# What Does a DUF2283 Domain Ask of a Minibinder?

The surface covered by the binder is a patchwork: target strands offer acidic side chains, tyrosines and a small greasy patch, and neighboring loops add polar groups and another tyrosine. It belongs to a DUF2283 domain-containing protein from Methanococcoides. Every structure and every effect described here is a computer prediction judged at the interface, not a measurement.

Target sequence: MSGRKGNRESGEHDYDSLNDTFYTYINGRKYNSSLILGDIILDLNEDNELVGFEILDASKRFGISKHELLTPIELVYDISISNGKLIVSLKLTVMKRNHPLARSISVTGANDMNLSPSSSTFALA

Starting minibinder, 86 residues: MSEEIKKEKEKIKELALEFIKREAKIDEDPEILVFLVNNGKTWLLRIALKKKDKEKMKLFYQDLKEVFEKEGLNVIVRIRRDFNEN

Computed backbone of the complex, before any changes:
């Protein structure tokens, strides 16, 4: 699995602590449409490639304090398809008192937009 | 989607557009997206603006939320950068 650790994308984040919504996006990608999977929203370009995620109730869903969500460092996503079902997994890493803290969530739904499997890691500045 | 929900969605878009132009005094045409989330109990309003106007609009975040509250609408307001620019 050499070489996979060098494939990181550049991303940014916007955490709204008042609404507890966490938004990430990949620099340079053009929005076209959204897929809503409960409290997780996938933003996609016209090729159905990921543009970003919006996560509602983020502190509750990740089990990470609002304070810690102000200092995210990494998001790893995995989009997979099994028997026509879409499975989206997110691992968010934040910094807690000089230690990385990682938490994962996942959601399933219908693959109504015919997404292809994909995964990547993006650094959050 | 019911006719009442369609009317409510249109109302949210119109209130947001009027607020952006008249109260926030932002001249660009924003991208406005409205989704029904949380099992039909909450609206998510996204306003996409160029970087400088995004920062300007964020100063009016609470005022816009109050507009929706006075109308009895449960709306999460998200203001973000327009990434469809070349």
């Amino acid at each position: 699995m050499s070489g996979r650790k060098g494939n990181r994308e550049s991303g940014e984040h916007d955490y709204d602590s008042l609404n507890d919504t966490f938004y990430t996006y990949i620099n340079g990608r053009k929005y076209n449409s959204s897929l809503i999977l409960g409290d997780i929203i996938l933003d996609l370009n016209e090729d159905n490639e990921l543009v970003g995620f919006e996560i509602l109730d983020a502190s509750k869903r990740f089990g990470i304090s609002k304070h810690e969500l102000l200092t995210p460092i990494e998001l790893v996503y995995d989009i997979s398809i099994s028997n026509g079902k879409l499975i989206v997994s997110l691992k968010l890493t934040v910094m807690k008192r000089n230690h990385p803290l990682a938490r994962s969530i996942s959601v399933t739904g219908a693959n109504d937009m015919n997404l292809s499997p994909s995964s990547s890691t993006f650094a959050l500045a | 989607m019911s006719e009442e929900i369609k009317k409510e969605k249109e109302k949210i878009k119109e209130l947001a557009l009027e607020f952006i132009k008249r109260e926030a005094k932002i001249d660009e045409d924003p991208e406005i997206l409205v989704f029904l989330v949380n099992n039909g109990k909450t609206w998510l309003l996204r306003i996409a603006l160029k970087k400088k106007d995004k920062e300007k609009m964020k100063l009016f975040y609470q005022d816009l939320k109050e507009v929706f509250e006075k109308e009895g609408l449960n709306v999460i307001v998200r203001i973000r950068r327009d990434f469809n620019e070349n």

On the target, the acids are D14, D16, D43 and E54, the tyrosines Y23, Y25 and Y31, and the greasy patch I36, I41 and L56. Each variant below is compared with the baseline, the best design so far. Its edits are carried forward only if it scores above that baseline.

## Y61F and R81Q

Problem: Y61 sits on the binder's helix 2 and R81 on its strand 3. What happens if one loses its hydroxyl and the other its charge?

Solution: Predicted affinity is essentially unchanged. Y61 hydrogen-bonds to target D16 and N19 and packs on L18; F61 keeps only the packing. R81 gives up a salt bridge with E12 and its contacts with Y25. New contacts elsewhere, including a salt bridge from binder K54 to D14, may offset these losses.

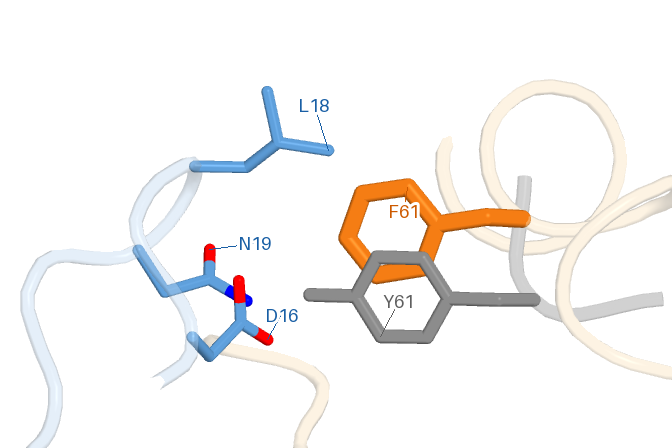
Y61F near target D16, L18 and N19, with the old side chain gray, the new one orange and the target's residues blue. Only one of the repeated predictions is pictured each time, with dashes for its possible hydrogen bonds; a bond that most other predictions lack is treated as absent in the text.

## L33F and R81Q

Problem: R81Q appears again, now beside L33F on strand 1. Does a larger, aromatic residue at 33 alter the balance?

Solution: The score stays level with the baseline. Both L33 and F33 pack on target Y31, while Q81 again loses the arginine's contacts with E12 and Y25. Twice, then, losing R81 comes without a predicted penalty, though never as a lone edit.

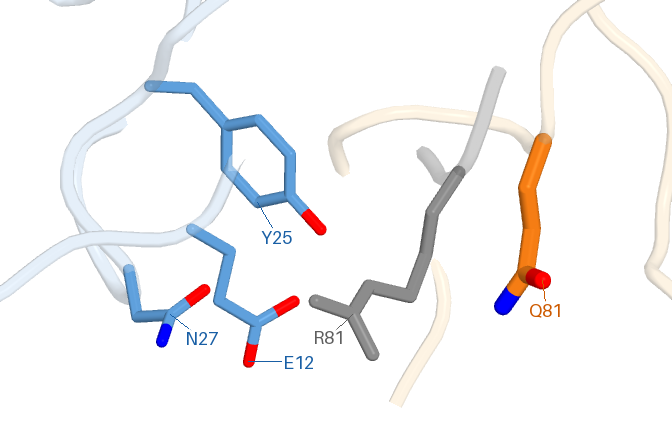
R81Q, with target residues E12, Y25 and N27.

## E31Y, Y61F and I76V

Problem: E31 begins strand 1, and I76 lies on strand 3. Can a new tyrosine at 31 accompany two trimmed side chains?

Solution: The modelled interaction gets weaker. Y31 of the binder does pack on Y31 of the target, where E31 has only a slight contact. But F61 loses the hydrogen bonds to D16 and N19, and V76 loses I76's packing on N19. The shorter valine probably reaches less far, though the edits cannot be separated.

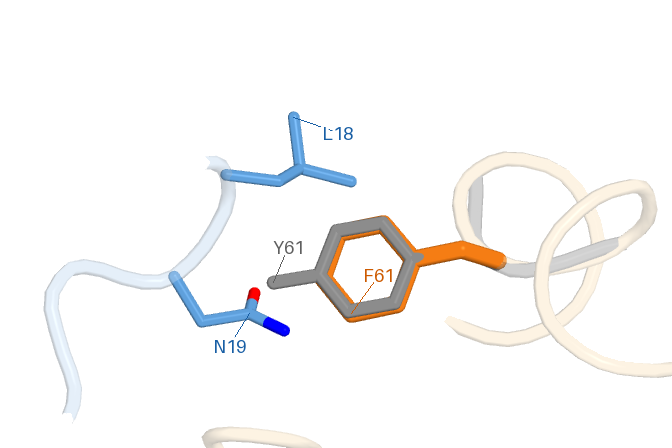
Y61F beside target L18 and N19, with the old binder laid onto the new pose.

## E31D and L36Q

Problem: Both edits fall on strand 1. Does a shorter acid at 31, with a polar residue at 36, matter?

Solution: Hardly; the variant scores about even with the baseline. E31's faint contact with target Y31 disappears, and position 36 only grazes I36 before and after. With so little contact at either site, a small effect is unsurprising.

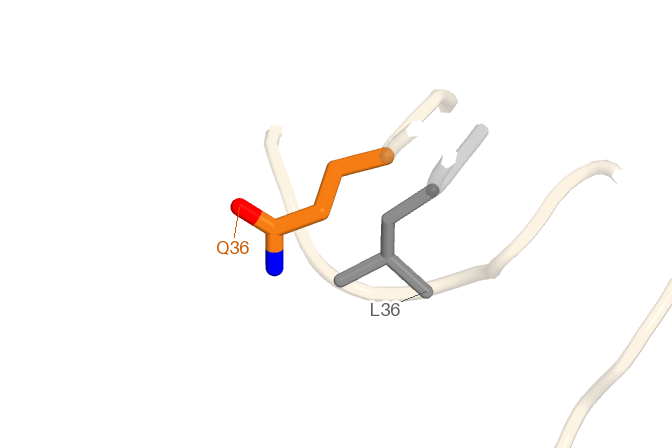
L36Q, where no target residue is close enough to be drawn.

## E31F and V77S

Problem: Position 31 now receives a phenylalanine, while V77 on strand 3 becomes a small polar serine. Does the complex tolerate the pair?

Solution: Predicted affinity decreases sharply. E31 lightly touches Y31 in the baseline, and V77 lies near D16 and N19. The variant's predicted arrangement is too uncertain to read new contacts from, so the cause remains open.

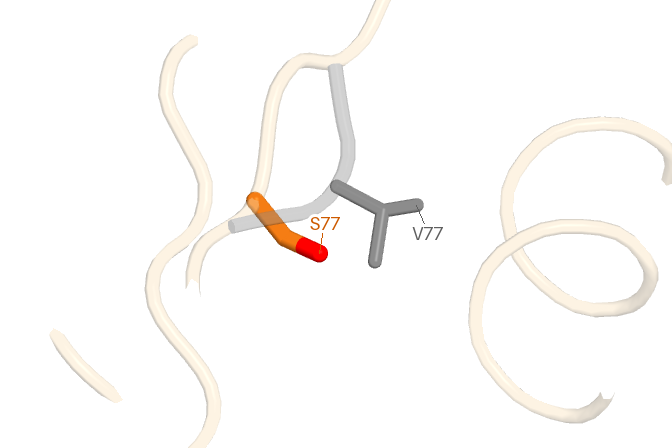
V77S, where no target residue is close enough to be drawn.

## E31V, R46H and R81E

Problem: R46 is on strand 2. What follows when it becomes histidine, R81 turns acidic and E31 becomes valine?

Solution: The variant scores far below the baseline, again without a dependable predicted arrangement. In the baseline, R46 forms salt bridges with D43 and E54 and a hydrogen bond to S34, while R81 pairs with E12. Removing positive charge from an acidic surface is a likely part of the problem, but the edits are not isolated.

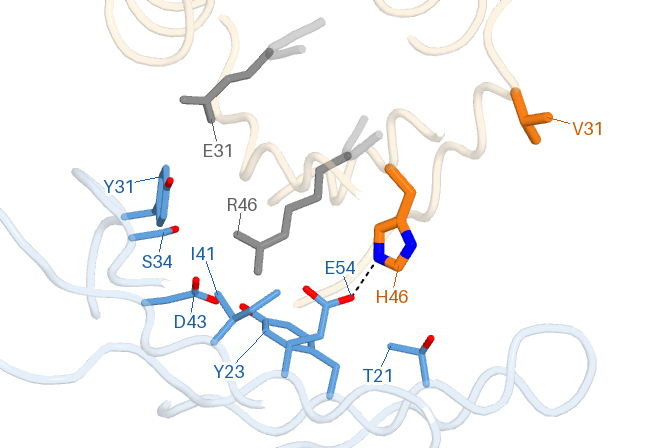
R46H and E31V, with target residues T21, Y23, Y31, S34, I41, D43 and E54.

## V37L, K54A and I76N

Problem: These edits touch strand 1, helix 2 and strand 3. Can the interface absorb a longer aliphatic, a lost charge and a polar swap together?

Solution: Predicted affinity decreases. V37's packing on L56 is gone with L37, K54's slight contact with D14 vanishes with A54, and N76 only grazes N19, on which I76 packs. The loss of greasy contact may contribute, but the three effects are blended.

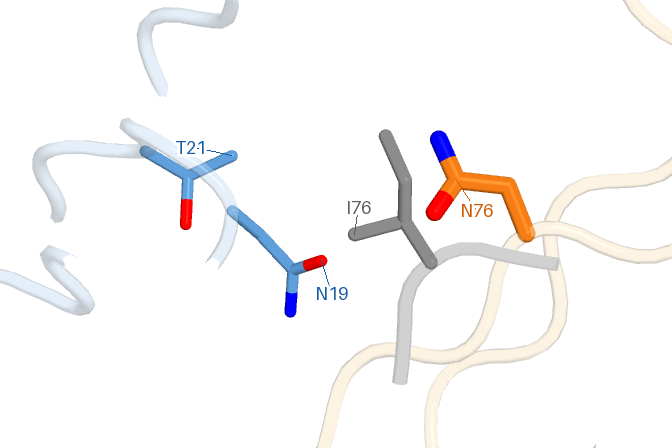
I76N, with target residues N19 and T21.

## E31L and I76M

Problem: Here both positions receive flexible, greasy side chains. Does that suit the strand edges better?

Solution: Yes, the modelled interaction gets stronger, and both edits join the baseline. Yet the contacts look much the same: L31 still only brushes Y31, and M76 packs on N19 as I76 does. They do not explain the gain or say which edit supplies it.

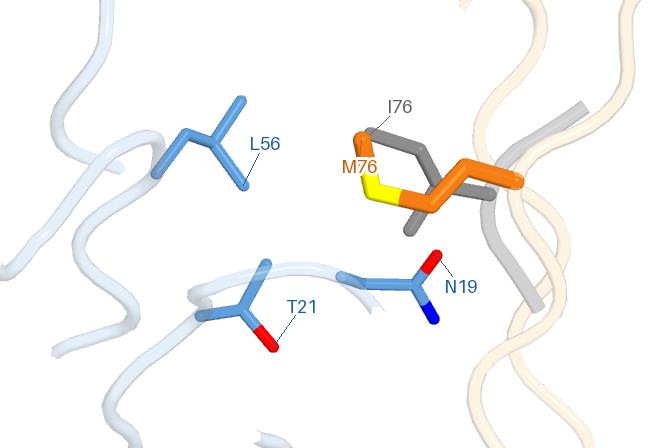
I76M, with target residues N19, T21 and L56.

## L33V, F35L and R78S

Problem: Two strand 1 residues shrink, and R78 on strand 3 gives way to a small serine. Is that too much to lose?

Solution: No: this variant scores above the baseline, and all three edits are kept. V33 still packs on Y31. L35 packs on S34 and I41, where F35 packs on S34 and I36. S78 gives up R78's salt bridges with D14, D16 and E54, but K54 gains one with D14, which may partly compensate. V37 also adds packing on I36.

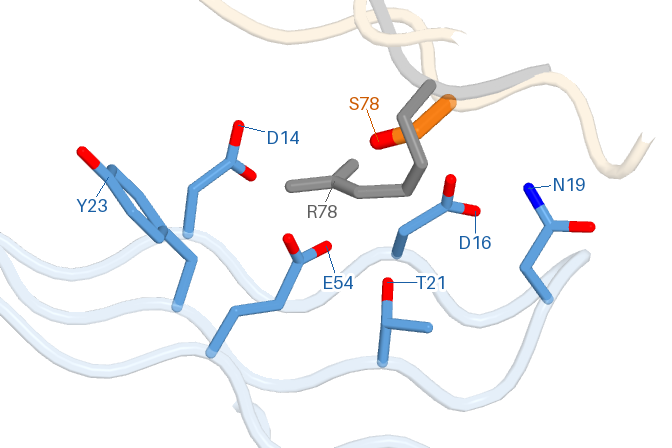
R78S, with target residues D14, D16, N19, T21, Y23 and E54.

## V33H and S78T

Problem: What do an imidazole at 33 and one extra methyl group at 78 do?

Solution: Predicted affinity goes down. H33 still packs on Y31, and T78 packs on N19 and T21, where S78 makes only light contact. Since the listed contacts grow rather than shrink, they do not account for the drop.

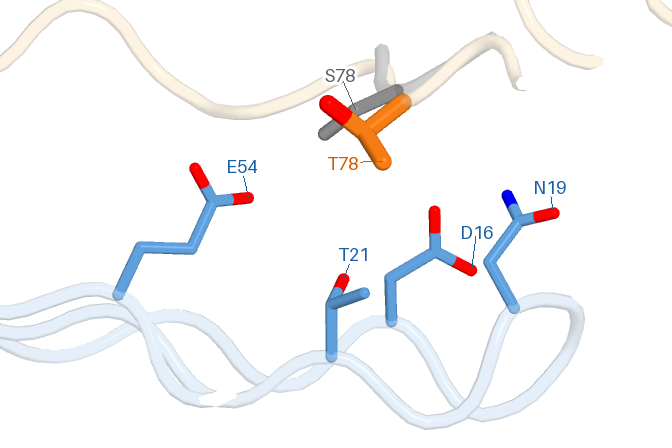
S78T, with target residues D16, N19, T21 and E54.

## V33Y, K54R and Y61V

Problem: Can a tyrosine at 33 and an arginine at 54 work alongside a much smaller residue at 61?

Solution: The variant falls below the baseline. Y33 packs on target Y31, as V33 does, but R54 does not keep K54's salt bridge with D14 despite having the same charge. V61 loses Y61's packing on L18 and hydrogen bond to N19, plausibly because it is smaller and has no hydroxyl.

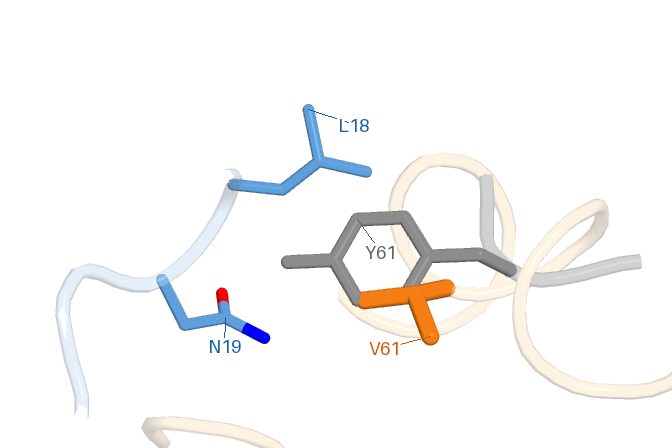
Y61V, with target residues L18 and N19.

## L35N and L36F

Problem: On strand 1, neighboring leucines become asparagine and phenylalanine. How does the greasy patch respond?

Solution: Predicted affinity drops steeply. L35 packs on S34 and I41, whereas N35 packs on I36 instead; L36's faint touch on I36 is lost with F36. A polar side chain is probably a poor match for the isoleucines, although L36F could share the blame.

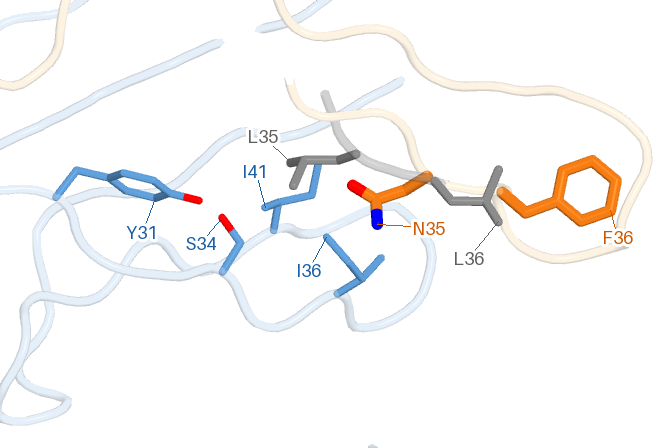
L35N and L36F, with target residues Y31, S34, I36 and I41.

## L35W and R80E

Problem: Position 35 now takes a bulky aromatic, while R80 on strand 3 reverses its charge. What is the combined effect?

Solution: The modelled interaction becomes much weaker. W35 trades S34 and I41 for I36. E80 still packs on Y23 but now lies close to D14 and E54, where like charges should repel. V33 and M76 also lose their packing on Y31 and N19.

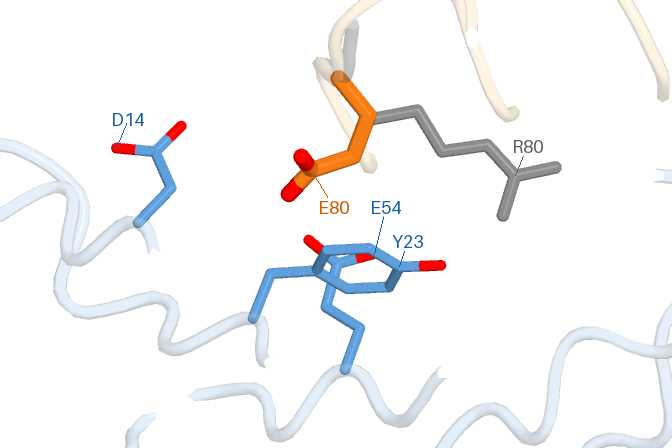
R80E near target D14, Y23 and E54, with the old binder laid onto the new pose.

## V33M, M76N and N84L

Problem: N84 sits in the binder's final loop. Can it turn greasy while 33 lengthens and 76 becomes polar?

Solution: The result lands far below the baseline. M33 still packs on Y31, but N76 only skims N19, and L84 packs on K30 instead of hydrogen-bonding to Y25. Leucine's side chain cannot form that hydrogen bond, one plausible cost among three edits.

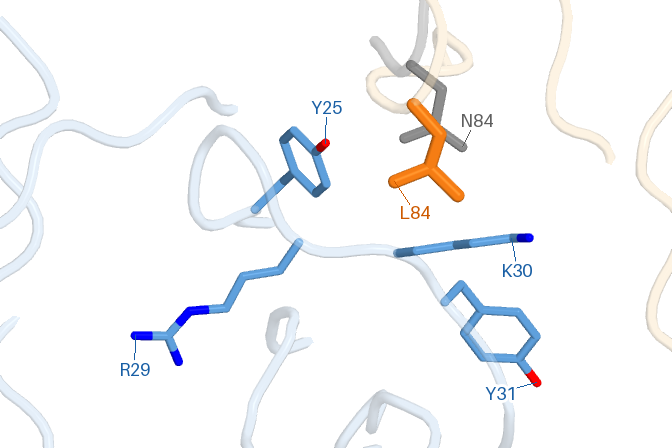
N84L, with target residues Y25, R29, K30 and Y31.

## N38E and A48F

Problem: N38 is in a loop and A48 on strand 2, neither with a steady target contact. Is there anything to gain there?

Solution: There is: predicted affinity increases, and both edits enter the baseline. F48 packs on target Y23, a natural pairing of aromatics, while E38 still touches nothing steadily. R80 also gains a salt bridge with D14 and hydrogen bonds to D14's backbone and T21. F48 is the likelier contributor, though it is not tested alone.

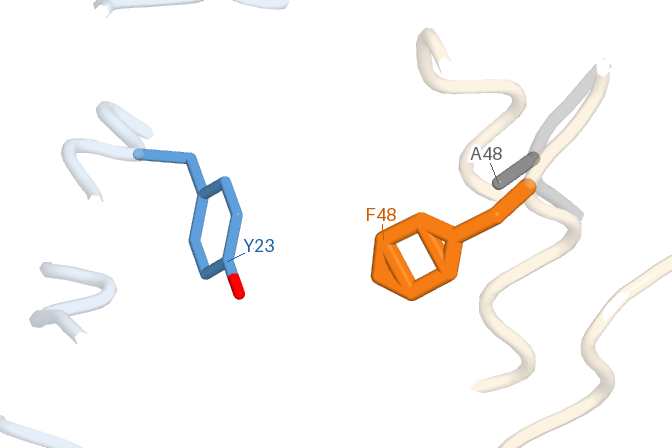
A48F beside target Y23.

## R46N and F48K

Problem: On strand 2, can the positive charge move from 46 to 48?

Solution: Apparently not; the score falls far below the baseline. N46 keeps a hydrogen bond to E54 but loses R46's salt bridges with D43 and E54. K48 gains a salt bridge with D43 and a hydrogen bond to Y23, giving up F48's packing. The new charge pair does not seem to repay the combined losses.

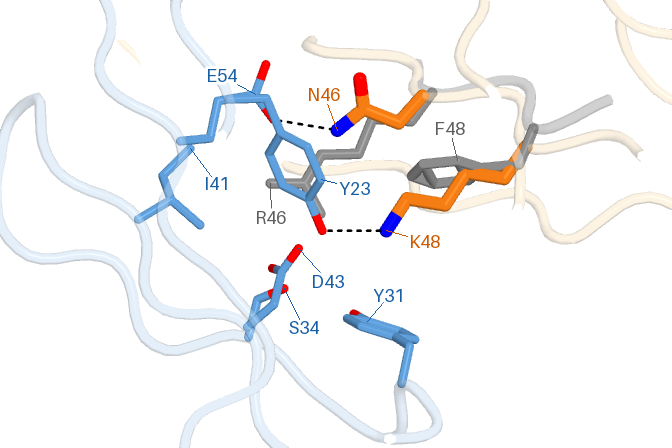
R46N and F48K, with target residues Y23, Y31, S34, I41, D43 and E54.

## D82L and F83D

Problem: In the final loop, a greasy residue replaces D82 and an acid replaces F83. Does the order of these two matter?

Solution: It seems to, since the modelled interaction weakens. Position 82 has no steady contact either way. F83 packs on Y23, Y25 and Y31; D83 keeps Y25, adds N27 and hydrogen-bonds to G28's backbone. Losing the aromatic ring among tyrosines is the probable cost.

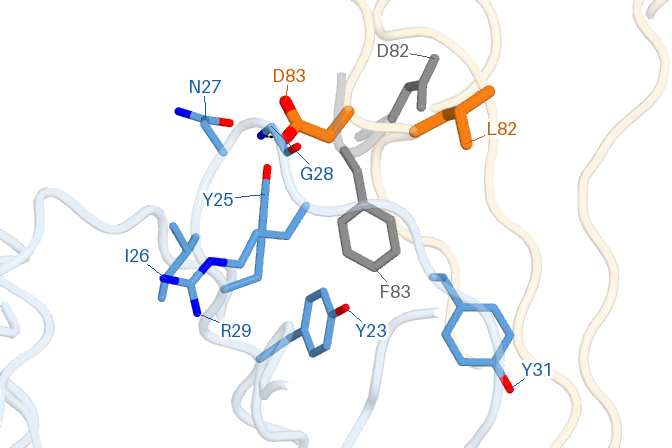
F83D and D82L, with target residues Y23, Y25, I26, N27, G28, R29 and Y31.

## E8M and F83E

Problem: E8 lies on helix 1, away from steady target contact. With E8M alongside, does a longer acid at 83 fare any better?

Solution: This variant also scores below the baseline. E83 hydrogen-bonds to Y25 and packs on Y25 and N27, but loses F83's packing on Y23 and Y31. F48 loses Y23 as well, and R80 exchanges D14 for D43. Again, an acid appears to be a poor stand-in for the aromatic ring.

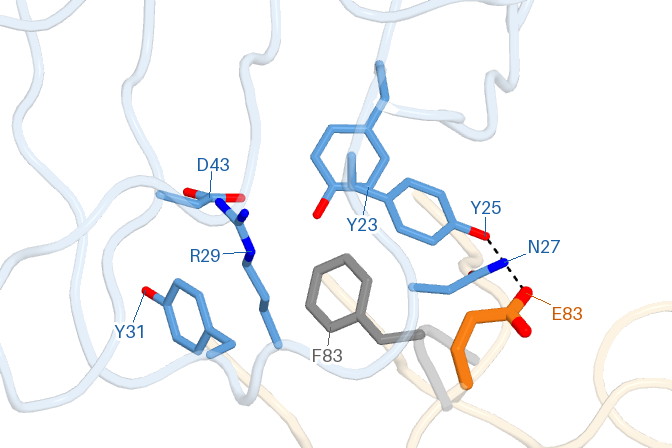
F83E, with target residues Y23, Y25, N27, R29, Y31 and D43.

## L44H and R46H

Problem: Two histidines enter strand 2. Can they replace a leucine and an arginine?

Solution: Predicted affinity decreases greatly. H44 packs on L56, where L44 makes only light contacts, but H46 retains just a hydrogen bond to E54 in place of two salt bridges. L35 and V37 also lose greasy contacts. Weaker charge pairing at 46 is a reasonable suspect, not a proven one.

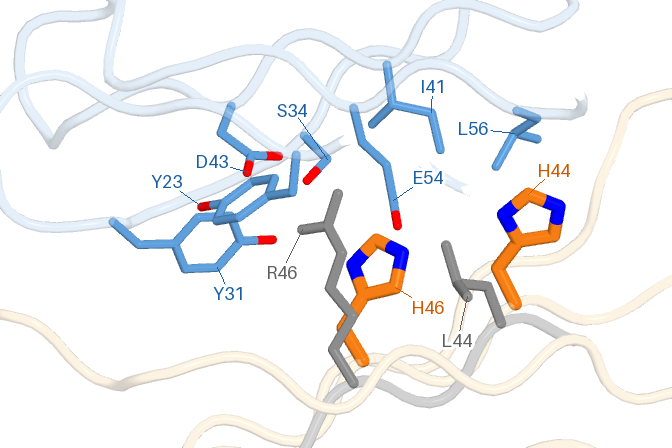
R46H and L44H, with target residues Y23, Y31, S34, I41, D43, E54 and L56.

## The final design

The best design is therefore the baseline carrying E31L, L33V, F35L, N38E, A48F, I76M and R78S. It scores far above the start, with a confidently predicted interface.

Final sequence: MSEEIKKEKEKIKELALEFIKREAKIDEDPLIVVLLVENGKTWLLRIFLKKKDKEKMKLFYQDLKEVFEKEGLNVMVSIRRDFNEN

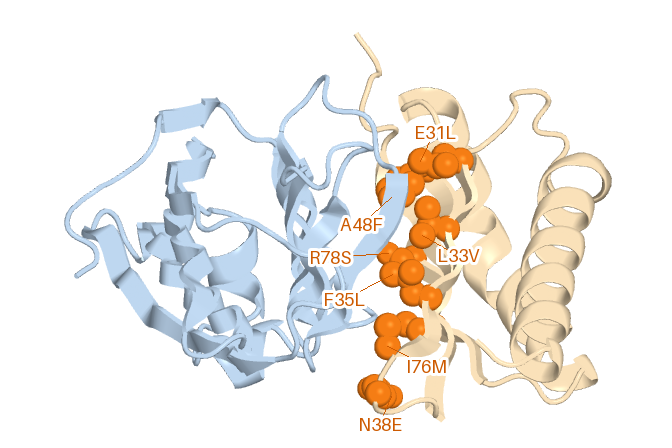
The whole final complex, target pale blue and binder pale orange, with side chains that differ from the start shown as orange spheres.

## What does this target want?

The predictions favor positive charge facing the target's acids. R46 pairs with D43 and E54, and every variant that replaces it scores far lower, always with other edits present. R80 pairs with D14 and E54, and its one reversal to glutamate accompanies a large loss. K54 reaches D14. More charge is not always better, however: R78 gives way to serine in an improved variant, and R81Q twice costs nothing overall.

They also favor aromatic rings near the tyrosines: F83 among Y23, Y25 and Y31, and F48 on Y23. Acids at 83 are best avoided. On strand 1, V33, L35 and V37 serve Y31 and the greasy patch; asparagine or tryptophan at 35 coincides with large losses. At 76, methionine is favored and asparagine is not, while Y61 is safer than valine beside L18 and N19.

Position 31 stays unsettled: leucine appears in an improved variant, but phenylalanine and valine appear in poor ones. Because every variant combines edits, these are leanings rather than rules, and whether the final design binds at all is unknown.